User: The target is a DUF7662 domain-containing protein from Eubacteriales: MGMPKGDKYIGLTRFLEKSNEDKLTLSFAQIESLIGDSLPLSAKVHRAFWSNTKTHSVAYGWMNANYRTIDVDLGNELITFKKS
The starting binder is a nanobody, numbered sequentially: QVKLEESGGGSVQAGGSLRLSCAASGHISNIAFMGWFRQVPGKEREGVARILLGDDFIWYADSVRDRFTISQDNAKNTVYLQMNSLKLEDTAIYYCTLINLGGRGAVLGNQVWGQGTQVTVSS

Folding the sequences together gives this model.
Amino acid sequence: MGMPKGDKYIGLTRFLEKSNEDKLTLSFAQIESLIGDSLPLSAKVHRAFWSNTKTHSVAYGWMNANYRTIDVDLGNELITFKKS
Amino acid sequence: QVKLEESGGGSVQAGGSLRLSCAASGHISNIAFMGWFRQVPGKEREGVARILLGDDFIWYADSVRDRFTISQDNAKNTVYLQMNSLKLEDTAIYYCTLINLGGRGAVLGNQVWGQGTQVTVSS
Repeated sequence: MGMPKGDKYIGLTRFLEKSNEDKLTLSFAQIESLIGDSLPLSAKVHRAFWSNTKTHSVAYGWMNANYRTIDVDLGNELITFKKS
Repeated sequence: QVKLEESGGGSVQAGGSLRLSCAASGHISNIAFMGWFRQVPGKEREGVARILLGDDFIWYADSVRDRFTISQDNAKNTVYLQMNSLKLEDTAIYYCTLINLGGRGAVLGNQVWGQGTQVTVSS
């Protein structure tokens, strides 16, 4: 049986929770490594994928750690998170 | 400036066991994620087992759950992957990786990869 969807993103959540940084930037590849799975194509082409809403499963990864996305750089494949 | 040194790969018959090691050297200043990934030629790299150093949070790919065990030796900055009950489909190049923050007020995470070690399972 697979893990619940929220648990899929738990690696990103735990990494952010243990961070001492008010703000940090991760690449798509680093996020994929933390979650252990590929990001869908929509993550790489649509800025809205990274919006701060739990209607997107991946948002559990940062919002459960009390972070929000504040910058989405699709061209350089970077996401900046800021502690809420 | 972090370096990863992998060891322990090799050939084994199905049902056998292997133990991989990954030692990190250099400055590891904050929370460090370490993980094992594997790649079959022609396919994308996939996560196998992952651990947050010092937090003991561990998670596995479904395909290896209950057969593989990741562990750490805090004194040596080393993680191990114990692979039991190996199957033909476990044949791959296994890579160790590490992510840690770049430090004080750092914006960008820093990720390094090992050179990879071949695991070959035969019948």
How does it sit?

Expert: Its CDR1 and CDR2 cover the target's helical residues, including R14, F15, K18 and L34. CDR3 reaches across F15 and Q30 and pairs with the target's strand at T25. The structures and binding effects here, however plausible, are computed rather than measured.

User: Binder I31 touches target K18, L101 touches target F15 and S19, and R104 has no steady partner. Is I31L+L101Y+R104A likely to hurt the interaction?

Expert: Yes, it is predicted to hurt. L31 adds target F15 and S19, and Y101 reaches the strand, hydrogen-bonding to T25. But the binder loses its D55 salt bridge to K18 and its G109 backbone bond to T25, perhaps displaced by the bulky ring.

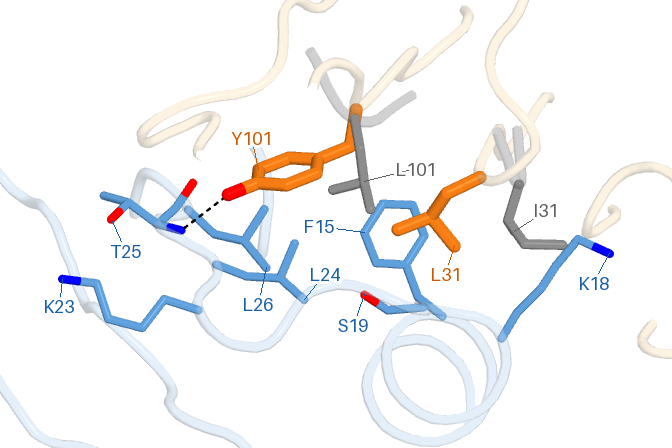
I31L and L101Y near target F15, K18 and T25, with old side chains gray, new ones orange and target residues blue. These views use one predicted model apiece and draw its polar contacts as dashes; the text counts only contacts that most of the models share.

User: Binder D55 forms salt bridges with target R14 and K18, while Q111 touches Q30 and hydrogen-bonds to S33. Does D55G+Q111L make a weaker binder?

Expert: Yes, weaker in the prediction. G55 loses contact, L111 rests against target A29, Q30 and S33, and the pose shifts. Removing the charge pairing and hydrogen bond may both cost something.

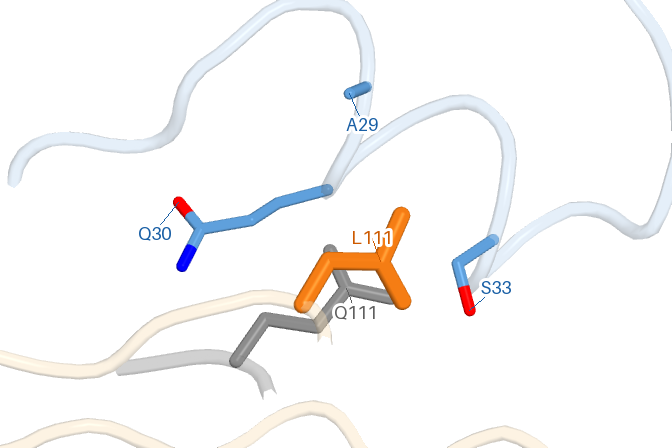
Q111L beside target A29, Q30 and S33.

User: Binder L52 lies against target R14 and F15, and L101 against F15 and S19. Rate L52Y+L101H: helps, hurts, or neutral?

Expert: It is predicted to hurt badly. No reliable binding arrangement emerges, so crowding around target F15 is only a guess.

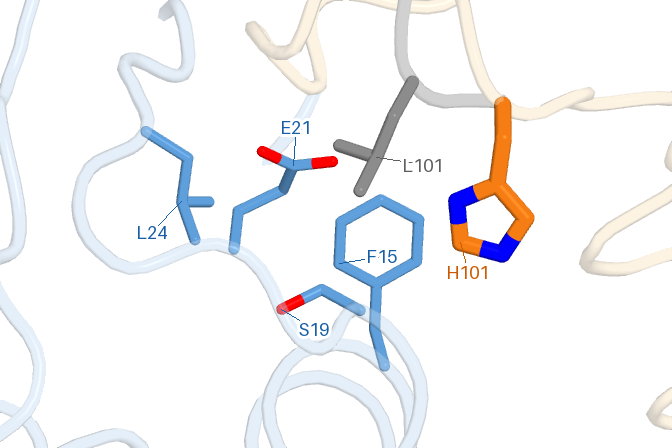
L101H with target F15, S19, E21 and L24.

User: Binder A106 grazes target E21 and K23, with L101 as before. Would L101T+A106Y hurt?

Expert: Yes, it likely would. T101 touches target F15, S19 and L24, while Y106 finds no lasting partner. Polar threonine may cover this greasy patch less well than leucine.

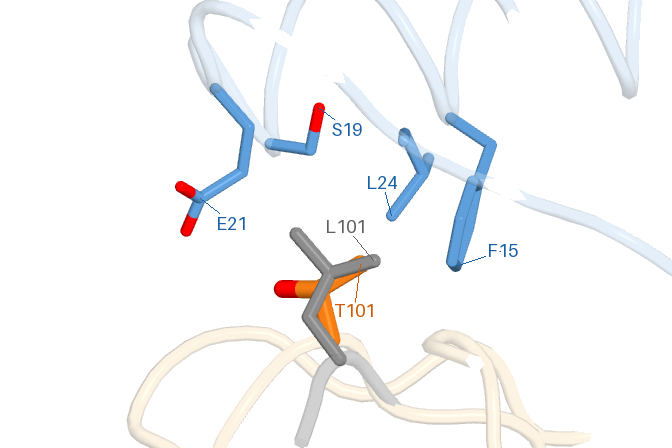
L101T near target F15, S19 and L24.

User: Binder D55 pairs with target R14 and K18, and Q111 with S33. Does D55T+Q111K weaken binding?

Expert: Predicted binding is far weaker, with no dependable pose. Losing an acid and adding a base may suit this partly positive surface poorly.

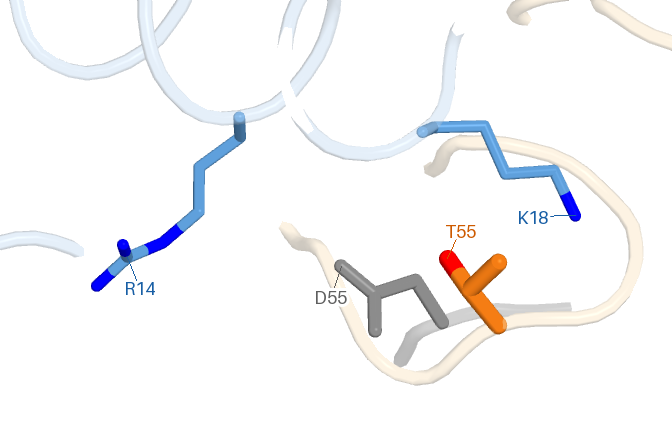
D55T beside target R14 and K18.

User: Again starting from binder L101 on target F15 and S19, and A106 near E21 and K23, how does L101V+A106S rate?

Expert: It is expected to hurt. S106 meets target K23, and V101 touches F15 and L24 but not S19. Valine may be too short.

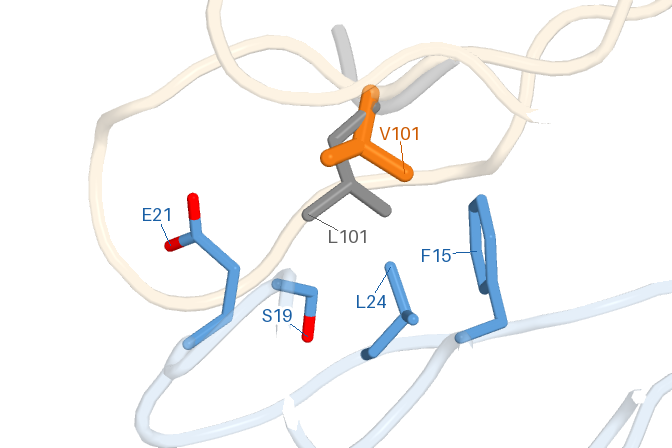
L101V with target F15, S19 and L24.

User: Binder N110 only brushes target Q30. Is N110S likely to hurt?

Expert: Yes, the model says so. Serine still brushes Q30, but binder V107 and G109 lose their backbone bonds to target T25, suggesting an effect on loop shape. The starting design remains the current lead.

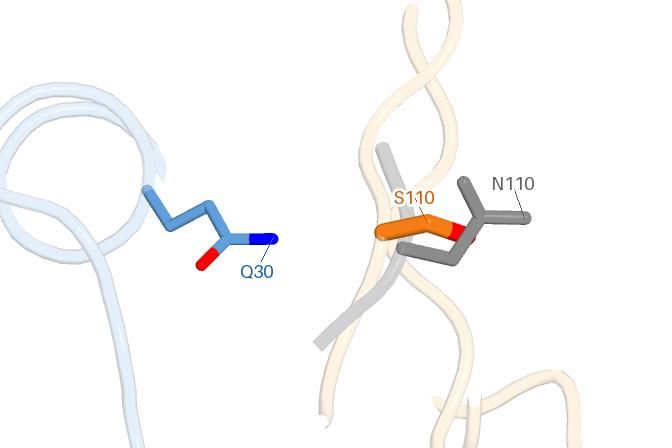
N110S next to target Q30.

User: Binder V107 and G109 bond to target T25 backbone to backbone, and G109 also bonds to Q30. Does V107G+G109A give a weaker binder?

Expert: No, a stronger one by prediction, and it becomes the current lead. G107 keeps target T25, and A109 keeps only Q30. The contacts don't explain the gain, though moving the flexible glycine might relax the loop.

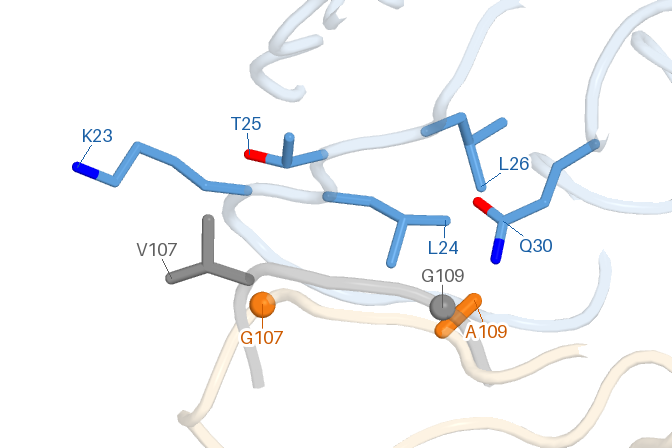
V107G and G109A near target T25 and Q30.

User: Binder D55 pairs with target R14 and K18, G105 skims E21, and G107 bonds to T25. Rate D55W+G105M+G107N.

Expert: It hurts severely in the model, leaving no trustworthy pose. Lost charge, added bulk or reduced loop flexibility could each be responsible.

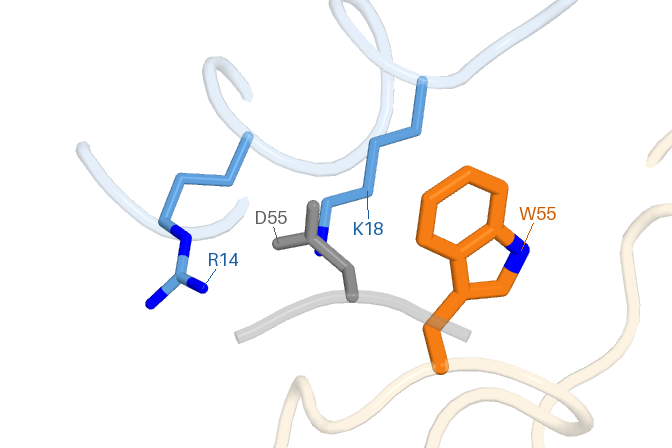
D55W by target R14 and K18.

User: Binder I31 rests on target K18. Would I31V hurt?

Expert: No, it should actually help, by prediction, and joins the current lead. V31 touches target F15, K18 and S19, so the smaller side chain seems to settle better against the helix.

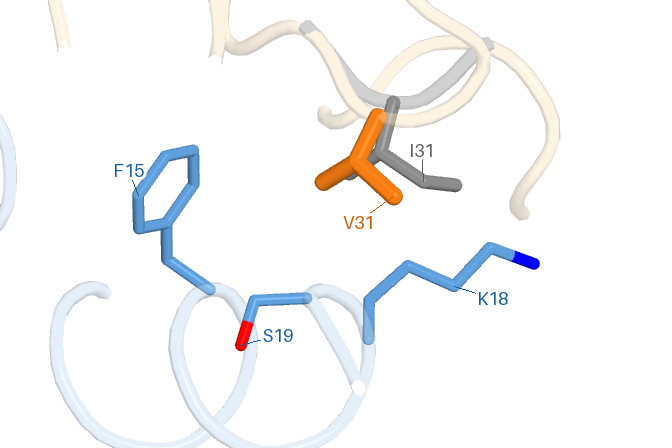
I31V against target F15, K18 and S19.

User: Binder F33 contacts target F15, S33 and L34, and I99 contacts F15, Q30 and L34. Does F33M+I99V weaken binding?

Expert: No, predicted binding strengthens, and both substitutions stay. Both new residues touch target F15 and L34, and M33 also reaches G11. Slimmer hydrophobic side chains may share this space more comfortably.

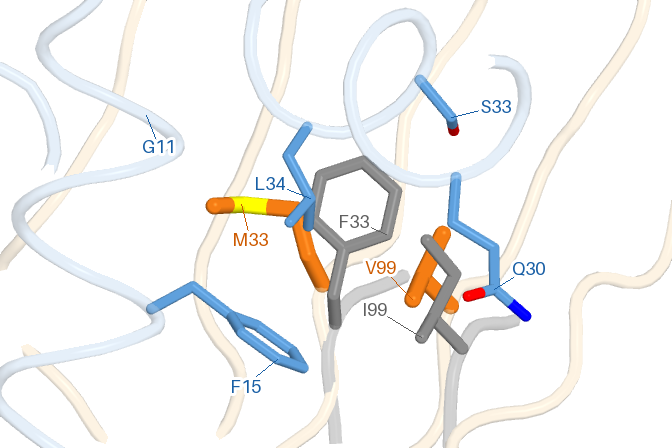
F33M and I99V around target G11, F15 and L34.

User: Binder R50 lies along target L34, I35 and G36, N100 has no steady contact, and N110 brushes Q30. How does R50G+N100Q+N110S rate?

Expert: It is predicted to help, and becomes the current lead. G50 leaves the interface, Q100 grazes target F15 and S110 grazes Q30. Binder W59 now hydrogen-bonds to the target's L34 backbone, possibly using the vacated room, and L53 bonds to K18. N110S fared worse alone, so either context matters or its companions outweigh it.

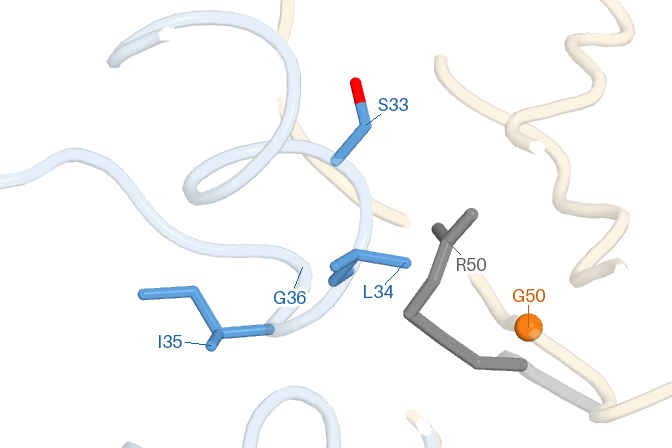
R50G near target L34, I35 and G36.

User: Binder L101 now covers target F15, S19, E21 and L24, and A109 bonds to Q30. Is L101G+A109L likely to hurt?

Expert: Yes, the prediction worsens. L109 gains target F15 and L26, but G101 hardly reaches F15. The added leucine apparently cannot replace the lost one.

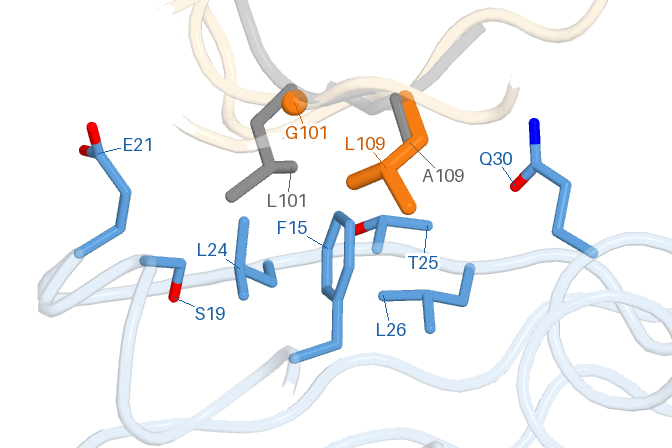
L101G and A109L around target F15, L24 and L26.

User: Binder F57 sits on target I10, G11 and R14, and V99 on F15, Q30 and L34. Does F57W+V99I make binding weaker?

Expert: Yes, weaker as modelled. W57 keeps the same partners and I99 adds target S33. No lost contact explains it, though the extra bulk may fit poorly.

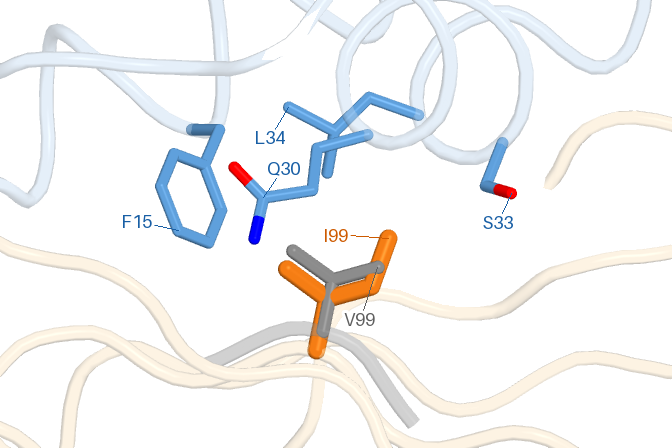
V99I among target F15, Q30, S33 and L34.

User: Binder L52 touches target R14 and K18, A109 bonds to Q30, and S110 grazes it. Rate L52V+A109P+S110D.

Expert: The predicted harm is large. These contacts persist and P109 adds target F15, L24 and L26, but binder L53 loses its bond to K18. Proline might strain the loop, although no substitution is isolated.

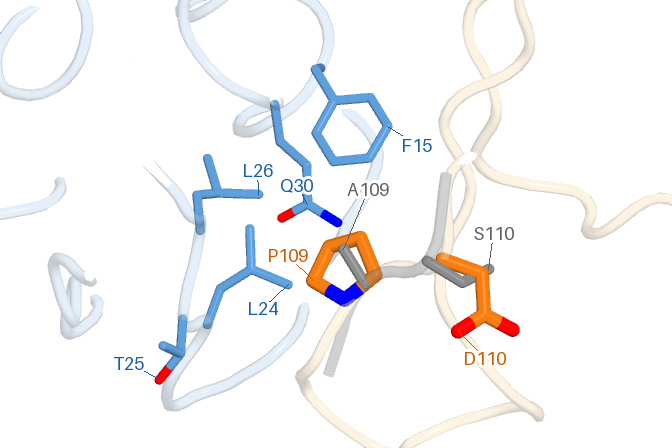
A109P and S110D near target F15, L26 and Q30.

User: Binder V31 touches target F15, K18 and S19. Would V31Y hurt?

Expert: Yes, it is expected to hurt greatly. Y31 keeps those partners and binder D55 regains a salt bridge to K18, but L53 loses K18 and V99 loses F15. The ring probably pries its neighbours off the helix.

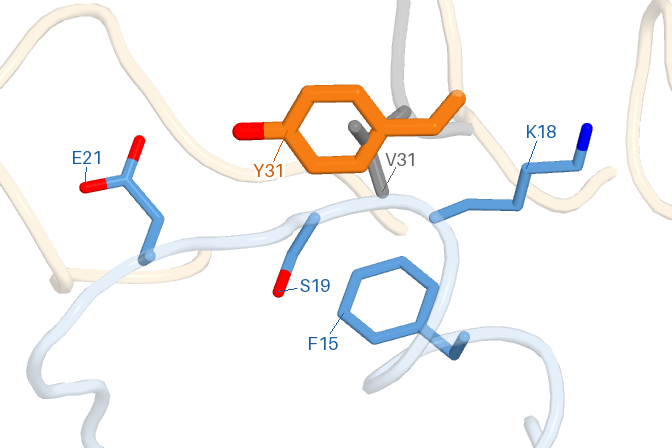
V31Y against target F15, K18 and S19.

User: Binder G50 makes no steady contact, and S110 grazes target Q30. Does G50R+S110Y give a weaker binder?

Expert: Not weaker, just about equivalent in the prediction, so the current lead stands. Y110 still grazes Q30. R50 hydrogen-bonds to the target's L34 and I35 backbone while binder W59 loses its bond to L34, which may be an even trade.

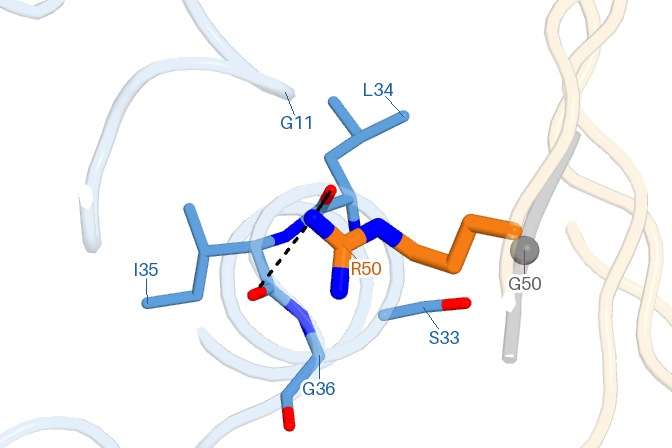
G50R beside target L34, I35 and G36.

User: Which design is best overall?

Expert: The one carrying I31V+F33M+R50G+I99V+N100Q+V107G+G109A+N110S, predicted to bind far better than the start, with a confidently modelled interface.
Its sequence is: QVKLEESGGGSVQAGGSLRLSCAASGHISNVAMMGWFRQVPGKEREGVAGILLGDDFIWYADSVRDRFTISQDNAKNTVYLQMNSLKLEDTAIYYCTLVQLGGRGAGLASQVWGQGTQVTVSS

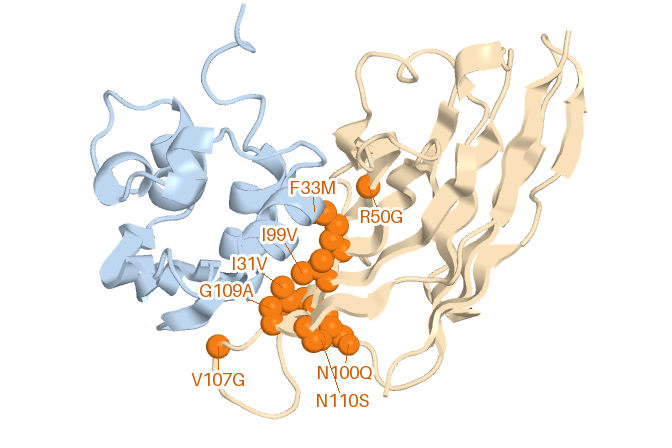
The final complex, with the target pale blue, the binder pale orange and changed side chains as orange spheres.

User: What does this target want from a binder?

Expert: The predictions favor modest hydrophobic side chains around target F15 and L34: binder V31, M33, V99 and L101. Position 31 has the cleanest evidence, with valine helping and tyrosine hurting. Every step replacing L101 fares worse, though always alongside other substitutions.

Binder L52 and aromatic F57 cover target R14, while W59 lies along L34 to G36. Hydrogen bonds link binder G107 to target T25, A109 to Q30, L53 to K18 and Q111 to S33. Position 50 appears to tolerate glycine or arginine.

The predictions also favor keeping D55, since every step replacing it fares worse, although its salt bridges are not part of the final interface. Avoid bulky rings near target F15, and be cautious with the shape of CDR3 at 107 to 110, where added contacts can accompany weaker predicted binding.